Mutating a nanobody against a BON domain-containing protein

The target was a BON domain-containing protein from Deinococcus psychrotolerans: MPMGVVASVSDGWLTLSGQVEWQYQRNAAYNSVRFLSGAKNFTNLITLVSKPTSDDVQGRIQSALVRSAYVDASNITVNVKGDTVTLTGNVRSYMERDVIENAAWAAPGVLNVNDNVTVLD

The starting nanobody, numbered sequentially along its chain, was: QVQLQESGGGLVQAGGSLRLSCAASGSIFGSDVMGWYRQAPGKEREFVATILGEDRTAYADSVKGRFTISRDNAKNTVYLQMNSLKPEDTAVYYCAVEIEPRGYTGAYQRYWGQGTQVTVSS

Predicted structure:
């Protein structure tokens, strides 16, 4: 059962509720319970986070950067406006810049990336 | 089940300092990214700082050089030292943790605390 999901049963009616970030999490919650014996009816009220805000996308990208073993995230500024991410800062290699740019492209809802990161070498 | 509890907020004069704490309980490891976000009245929640382990950090531009995030893995607690506070820093500050659910590689679920109010008077 994905975290953030609540299951309840009343008179053989199984209801899932809560919020998840990704469709596969919603599907996993359904799959966790669809074979429970005694459930006559099923309602899936799980909602997806409908649209990432600019602060949510920024936080996601910054988290991805701190997870990377190849970059120093403290030198990178991430600015999100609508569906566009702008990256600025300094790195010491083109590989680092590629990692940073790829992290931005991987974030949900990103359609454009302006990579202004400077390689200092 | 992850639970986060923020503390340390309050009223402070501009130029002052505050230290926020966020105690985490449940299955949280040093490899789980933790961070601070804030929401001012009438504005969207915005990223403040994030930390992985002991020393892998990132900050929003608006707080760089003034705020320091740190983490005590033995206590499962993350801190935000806020110096040179400005009225613009007034907000509810939220602690967050990102956890990879078992069996879902690369997909991180974010969990939020209840928030602590920081008010900076001029």
């Amino acid at each position: 059962m994905p975290m953030g999901v609540v299951a309840s049963v009343s008179d053989g009616w199984l209801t899932l509720s809560g919020q998840v970030e990704w469709q596969y999490q919603r599907n996993a919650a359904y799959n966790s319970v669809r074979f429970l014996s005694g459930a006559k009816n099923f309602t899936n009220l799980i909602t997806l986070v409908s649209k990432p805000t600019s602060d949510d996308v920024q936080g996601r990208i910054q988290s991805a950067l701190v997870r990377s073993a190849y970059v120093d995230a403290s030198n990178i500024t991430v600015n999100v406006k609508g569906d566009t991410v702008t990256l600025t800062g300094n790195v010491r290699s083109y590989m680092e810049r590629d990692v940073i740019e790829n992290a931005a492209w991987a974030a949900p809802g990103v359609l454009n990336v302006n990579d202004n990161v400077t390689v200092l070498d | 089940q992850v639970q986060l509890q923020e503390s340390g907020g309050g009223l402070v004069q501009a130029g002052g300092s505050l230290r926020l704490s966020c105690a985490a309980s449940g299955s949280i490891f040093g490899s789980d990214v933790m961070g601070w976000y804030r929401q001012a009245p009438g504005k969207e929640r915005e990223f403040v700082a994030t930390i992985l382990g002991e020393d892998r950090t990132a900050y929003a531009d608006s707080v760089k050089g003034r705020f320091t995030i740190s983490r005590d893995n033995a206590k499962n607690t993350v801190y935000l030292q806020m110096n040179s506070l400005k009225p613009e820093d007034t907000a509810v500050y939220y602690c967050a943790v990102e956890i990879e659910p078992r069996g879902y590689t690369g997909a991180y679920q974010r969990y939020w605390g209840q928030g602590t109010q920081v008010t900076v008077s001029s």

All structures and binding effects described here, however plausible, were computed rather than measured.

The first design carried Leu52Phe in CDR2, and predicted binding was essentially unchanged. The leucine had rested against Val66 and Arg67 on a target helix, and the aromatic ring covered the same pair. The binder's Thr50 added a hydrogen bond to target Ser63, without evident benefit. The starting nanobody remained the reference, the best design so far and the base for further mutations.

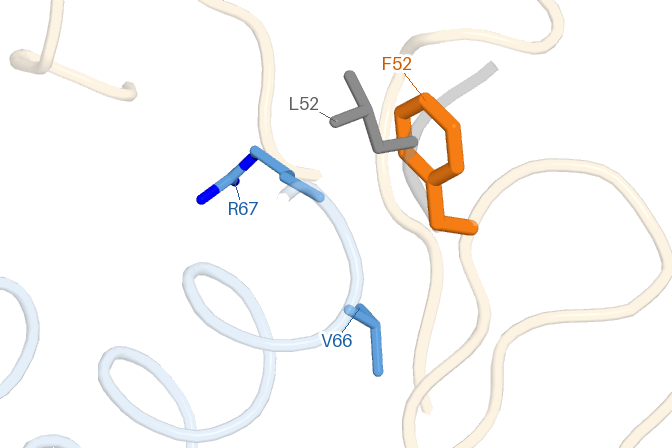
Leu52Phe beside target Val66 and Arg67, with the old side chain gray, the new one orange and target residues blue. Dashes in these pictures mark polar contacts in a single prediction; the text follows the consensus of the predictions, so the two can differ.

Ser31Arg in CDR1 made no appreciable difference to predicted binding. Neither the serine nor the long, positive arginine made lasting contact with the target, so the new charge apparently had no partner. Ser31 stayed.

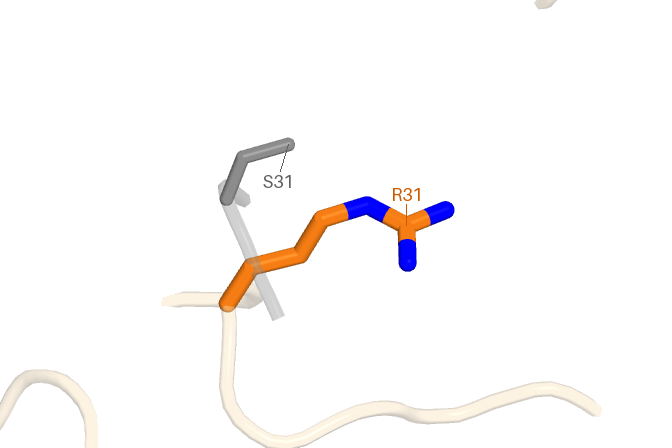
Ser31Arg, with no target residue near enough to be drawn.

Tyr108Arg and Tyr111His, both in CDR3, together gave a predicted loss and were dropped. Tyr108 had lain against target Arg67 and hydrogen bonded through the backbone to target Arg60, whereas Tyr111 had no steady contact. The mutant could not be placed reliably on the target. A positive charge near two target arginines was a plausible liability, though neither mutation was tested alone.

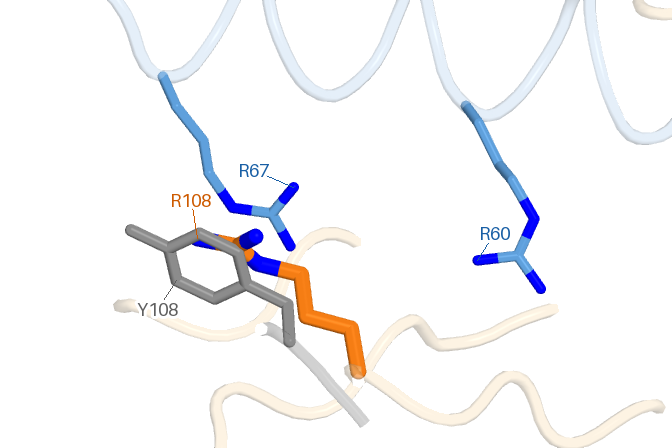
Tyr108Arg with target Arg60 and Arg67.

With Arg56Tyr in CDR2, predicted binding was weaker. The arginine had hydrogen bonded to the target backbone at Val66 and Ser68, where the helix ends. Its guanidinium group can donate to several carbonyls at once, which tyrosine cannot. That may explain the loss, although the mutant's binding position was uncertain. Arg56 was retained.

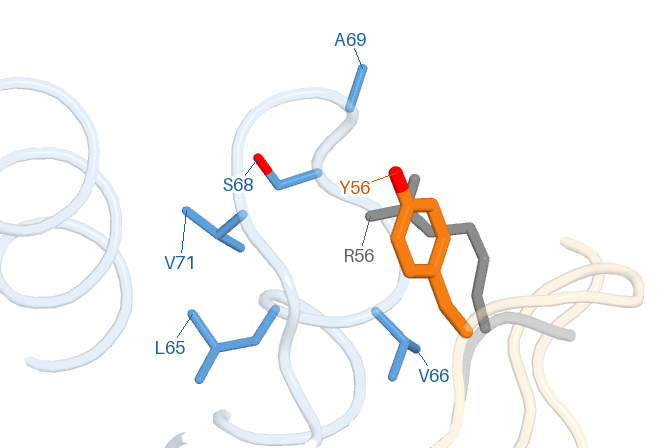
Arg56Tyr laid onto the earlier design's pose, with target Leu65, Val66, Ser68, Ala69 and Val71.

Thr57Trp in CDR2 produced a predicted gain. Thr57 had formed a backbone-to-backbone hydrogen bond with Ser74 in a target loop. The tryptophan lacked that bond and only grazed target Val66, Ala73 and Ser74, so the contacts did not explain the result. This design became the reference.

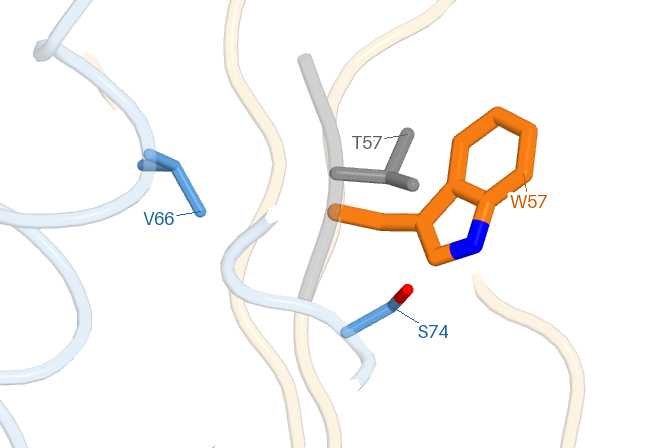
Thr57Trp with target Val66 and Ser74.

Arg110Lys in CDR3 strengthened predicted binding. Both residues formed a salt bridge with target Asp56 while sitting near the like-charged target Arg60, but here only the arginine pressed against Arg60. In the binder's framework, Tyr37 gained contact with target Asp55 and Arg45 formed a salt bridge to it, while binder Arg56 settled against target Val66. The slimmer lysine may have let the nanobody seat more favorably, and it was carried forward.

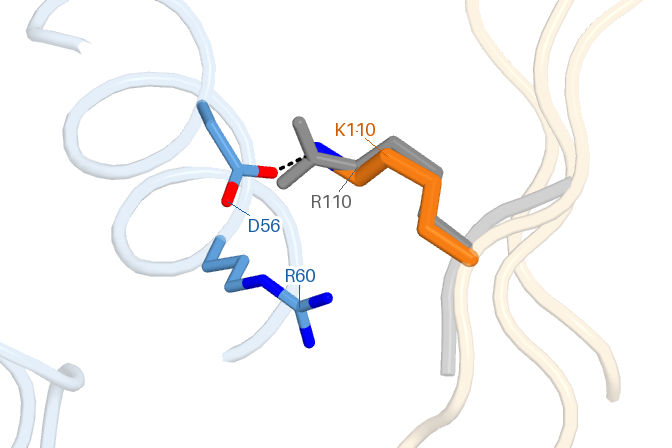
Arg110Lys with target Asp56 and Arg60, the old binder laid onto the new pose.

Val33Ala in CDR1 with Ala58Gly in CDR2 caused a large predicted loss. Val33 had fitted against target Ser63 and Arg67, and Ala58 against target Gln62 and Ala73. Their smaller replacements only skimmed the target, and extra contacts from binder Glu98 and Lys110 did not compensate. Poorer packing along the helix was a likely cause, though the two effects could not be separated. Both mutations were discarded.

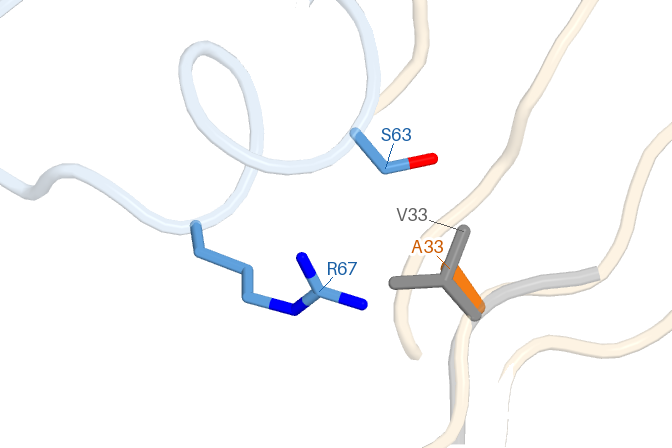
Val33Ala with target Ser63 and Arg67, the old binder laid onto the new pose.

The next design combined Arg56Tyr and Tyr59Asn in CDR2 with Gly106Phe and Ala107Phe in CDR3, and predicted binding was much weaker. No dependable model of the complex emerged. Tyr59 had only brushed target Gln62, and Gly106 and Ala107 had no steady contacts. Removing Arg56, with its hydrogen bonds to the target backbone, had already been unfavorable alone and probably contributed again. The reference stood.

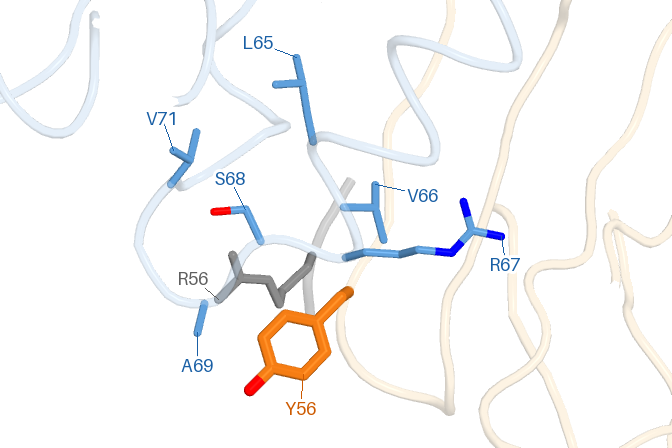
Arg56Tyr with target Leu65, Val66, Arg67, Ser68, Ala69 and Val71.

Leu52Phe, now tried alongside Trp57 and Lys110, left predicted binding about level. The ring again took over the leucine's contacts with target Val66 and Arg67, while binder Arg56 stopped leaning on Val66. Either large hydrophobic residue seemed adequate, and the reference kept Leu52.

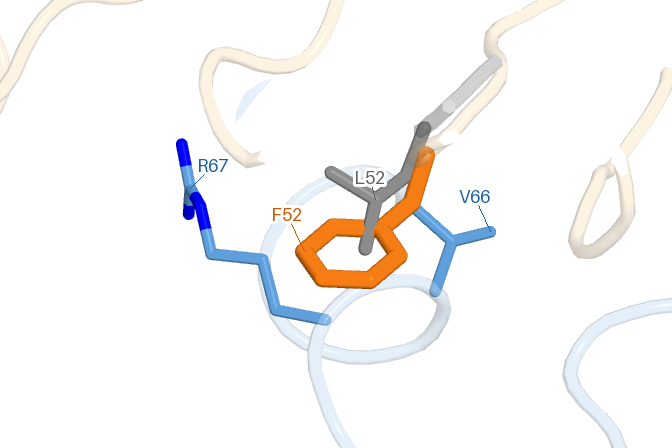
Leu52Phe with target Val66 and Arg67.

Pairing Leu52Phe with Gln109Glu in CDR3 brought a predicted gain. Phe52 made its usual contacts, binder Arg56 again lost its packing against target Val66, and neither residue at 109 steadily touched the target. However, the binder's Tyr104 and Ala107 now reached target Tyr24. Since Leu52Phe alone had been neutral in the same background, Glu109 probably mattered, perhaps by shifting CDR3 in concert with Phe52. Both mutations entered the reference.

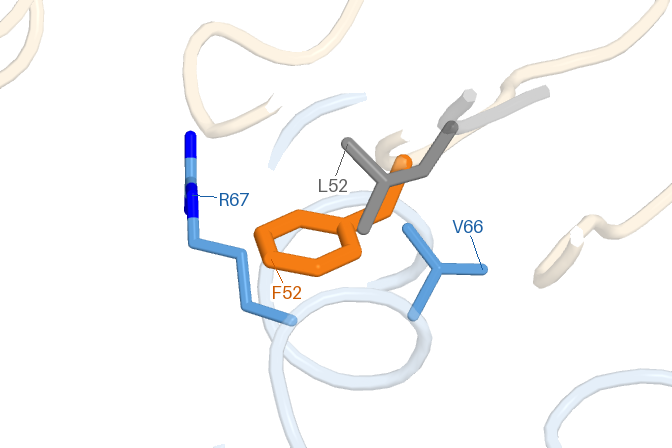
Leu52Phe, from the paired design, with target Val66 and Arg67.

Val33Ile, Tyr59Gly, Tyr104Ser and Lys110Arg together led to a large predicted loss. Ile33 kept target Ser63 and Arg67 but lost Val66, Gly59 gave up a light touch on target Gln62, and Ser104 no longer reached target Tyr24. Arg110 had the same partners as the lysine, including packing against target Arg60 in this background, but binder Tyr37 and Arg45 let go of target Asp55. That mirrored the earlier Arg110Lys result, although any of the four could have contributed. None was kept.

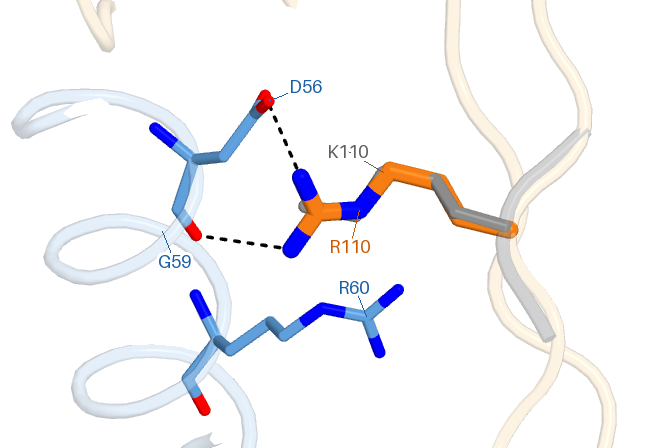
Lys110Arg with target Asp56, Gly59 and Arg60, the old binder laid onto the new pose.

Predicted binding was weaker when Trp57Ala was combined with Ala107Val. The alanine at 57 remained at the fringe of the interface, and neighboring Ala58 lost target Ala73. Val107 touched target Trp22 as well as Tyr24, and binder Arg56 regained its packing against target Val66. These mixed changes gave no clear explanation, and the pair was set aside.

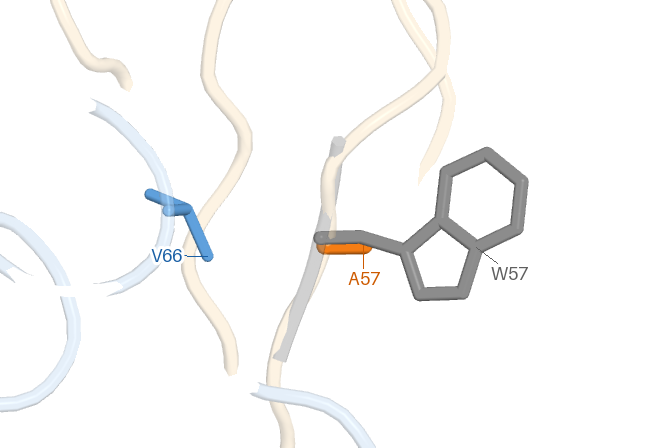
Trp57Ala with target Val66.

Phe52Ala with Tyr104His resulted in much weaker predicted binding. Ala52 still touched target Val66 but fell short of Arg67, and His104 lost target Tyr24. Binder Arg56 gained packing against Val66 but lost a hydrogen bond to the backbone of Arg67, while binder Ala58 and Asp61 lost packing against target Ala73 and Thr77, respectively. Shrinking two aromatic side chains may have loosened both patches at once. The reference was unchanged.

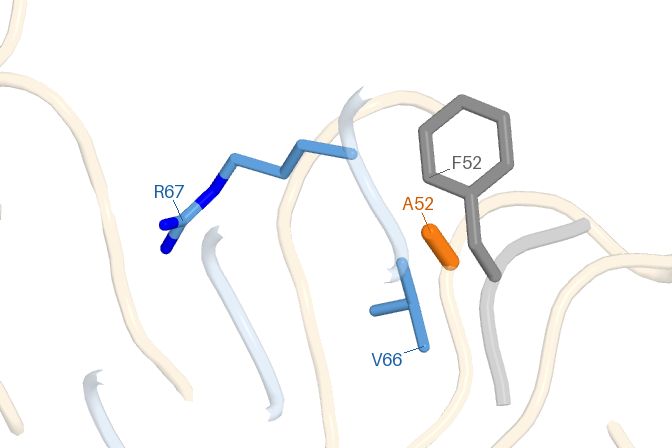
Phe52Ala with target Val66 and Arg67.

On its own, Ala107Val gave a predicted loss. The alanine had sat against target Tyr24, but the valine made no lasting contact. Binder Tyr104 also lost Tyr24, and binder Thr50 lost its hydrogen bond to target Ser63. The branched side chain may have disturbed CDR3 in this background, and it was not adopted.

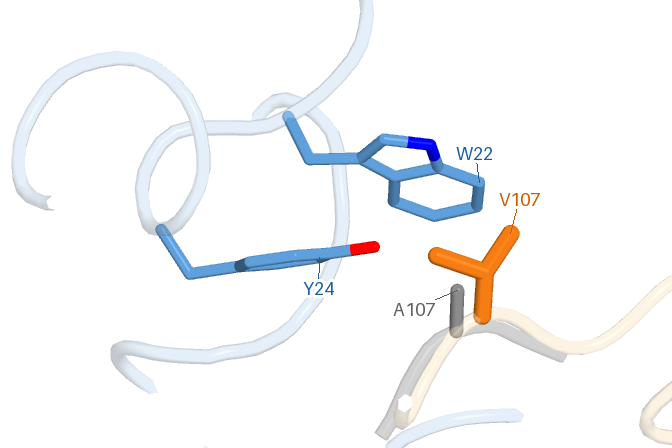
Ala107Val with target Trp22 and Tyr24.

A design with Phe29Ser, Trp57Ala, Pro101Val and Ala107Val showed stronger predicted binding. Position 29 in CDR1 had no steady contact before or after, Ala57 only grazed target Val66, and binder Ala58 lost target Ala73. In CDR3, Val101 reached target Tyr24, which the proline had not, joining Tyr104 and Val107 around that ring. Because Trp57Ala with Ala107Val had earlier been unfavorable, Phe29Ser, Pro101Val or both apparently changed the balance. Removing the rigid proline may have let the loop accommodate Val107, but this was not isolated. All four were carried forward.

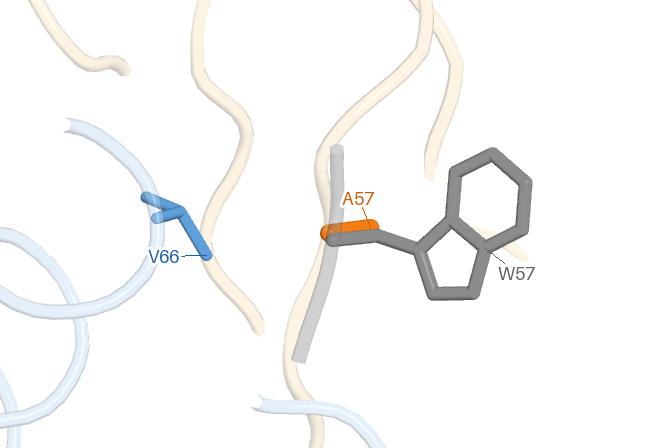
Trp57Ala, from the design with four mutations, with target Val66.

Combining Ala57Val, Val101Ile, Tyr104His and Lys110Phe gave a large predicted loss. Val57 stayed peripheral, and Ile101 lost target Tyr24, although His104 kept it. Phe110 lay against target Arg60 but could not form the salt bridge to target Asp56. Binder Tyr37 and Arg45 also lost packing against target Asp55, while binder Arg56 gained a hydrogen bond to the backbone of target Ser68. The missing charge pair was one plausible cause among several, and the reference was retained.

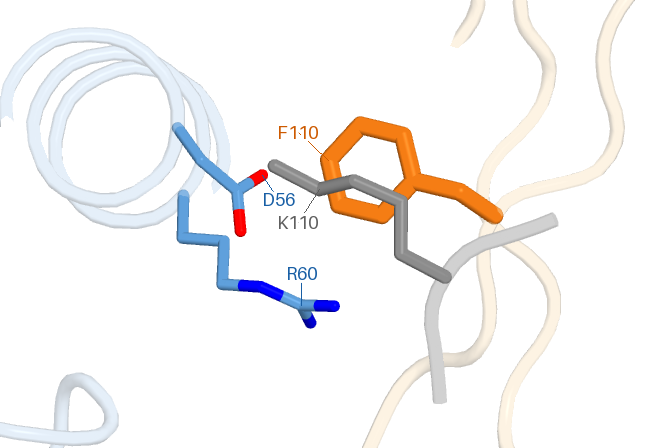
Lys110Phe with target Asp56 and Arg60.

Ala57Ser had a neutral effect on predicted binding. Both small residues only brushed target Val66, and the added hydroxyl found no partner on the target. Ala57 stayed.

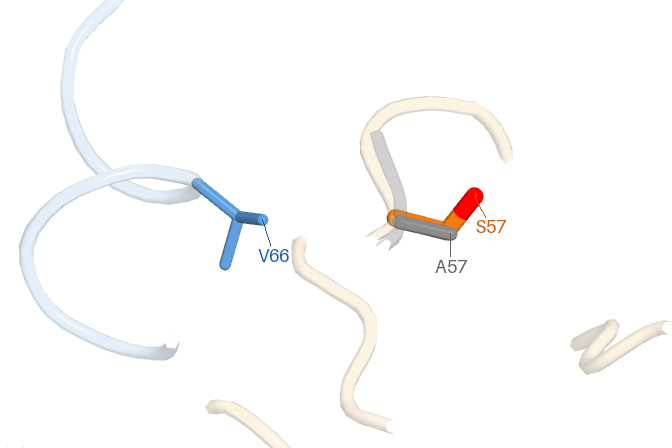
Ala57Ser with target Val66.

The best design overall carried Phe29Ser, Leu52Phe, Thr57Ala, Pro101Val, Ala107Val, Gln109Glu and Arg110Lys. It showed a large predicted gain over the starting nanobody, with a confidently modelled interface.

Its sequence was: QVQLQESGGGLVQAGGSLRLSCAASGSISGSDVMGWYRQAPGKEREFVATIFGEDRAAYADSVKGRFTISRDNAKNTVYLQMNSLKPEDTAVYYCAVEIEVRGYTGVYEKYWGQGTQVTVSS

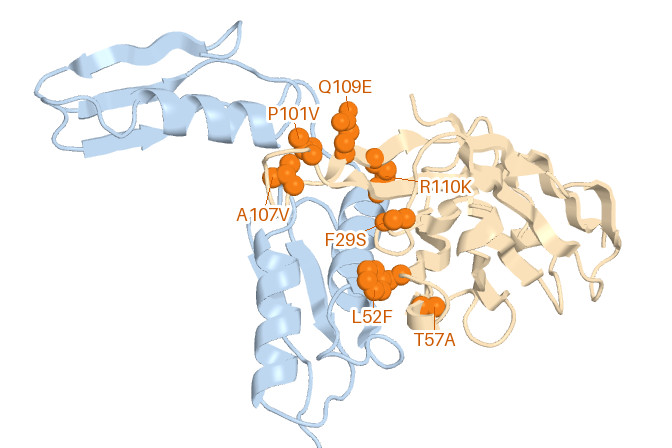
The final complex, with the target pale blue, the binder pale orange and side chains that differ from the start as orange spheres.

The predictions favored close coverage of the target helix running through Gln62, Ser63, Val66 and Arg67. Binder Val33, Phe47, Thr50, Ala58, Tyr108 and a large hydrophobic residue at 52, either leucine or phenylalanine, supplied the packing. Polar contacts surrounded it: binder Arg56 bonded to the target backbone at the helix end, Glu98 to target Ser63 and Arg67, and Asp61 to target Thr77.

At the helix's acidic end, the predictions favored positive partners, with binder Arg45 meeting target Asp55 and lysine, in preference to arginine, at 110 meeting target Asp56. They also favored a hydrophobic CDR3 cluster of Val101, Tyr104 and Val107 around target Tyr24, supported perhaps indirectly by Glu109, though Val107 was unfavorable in designs that kept Pro101. Binder position 57 followed no simple size rule.

The predictions argued most directly against replacing Arg56 with tyrosine. With less certainty, since the mutations came in groups, they also disfavored shrinking binder positions 33, 52, 58 or 104, removing the charge at 110, and placing a positive residue at 108 beside the target's arginines.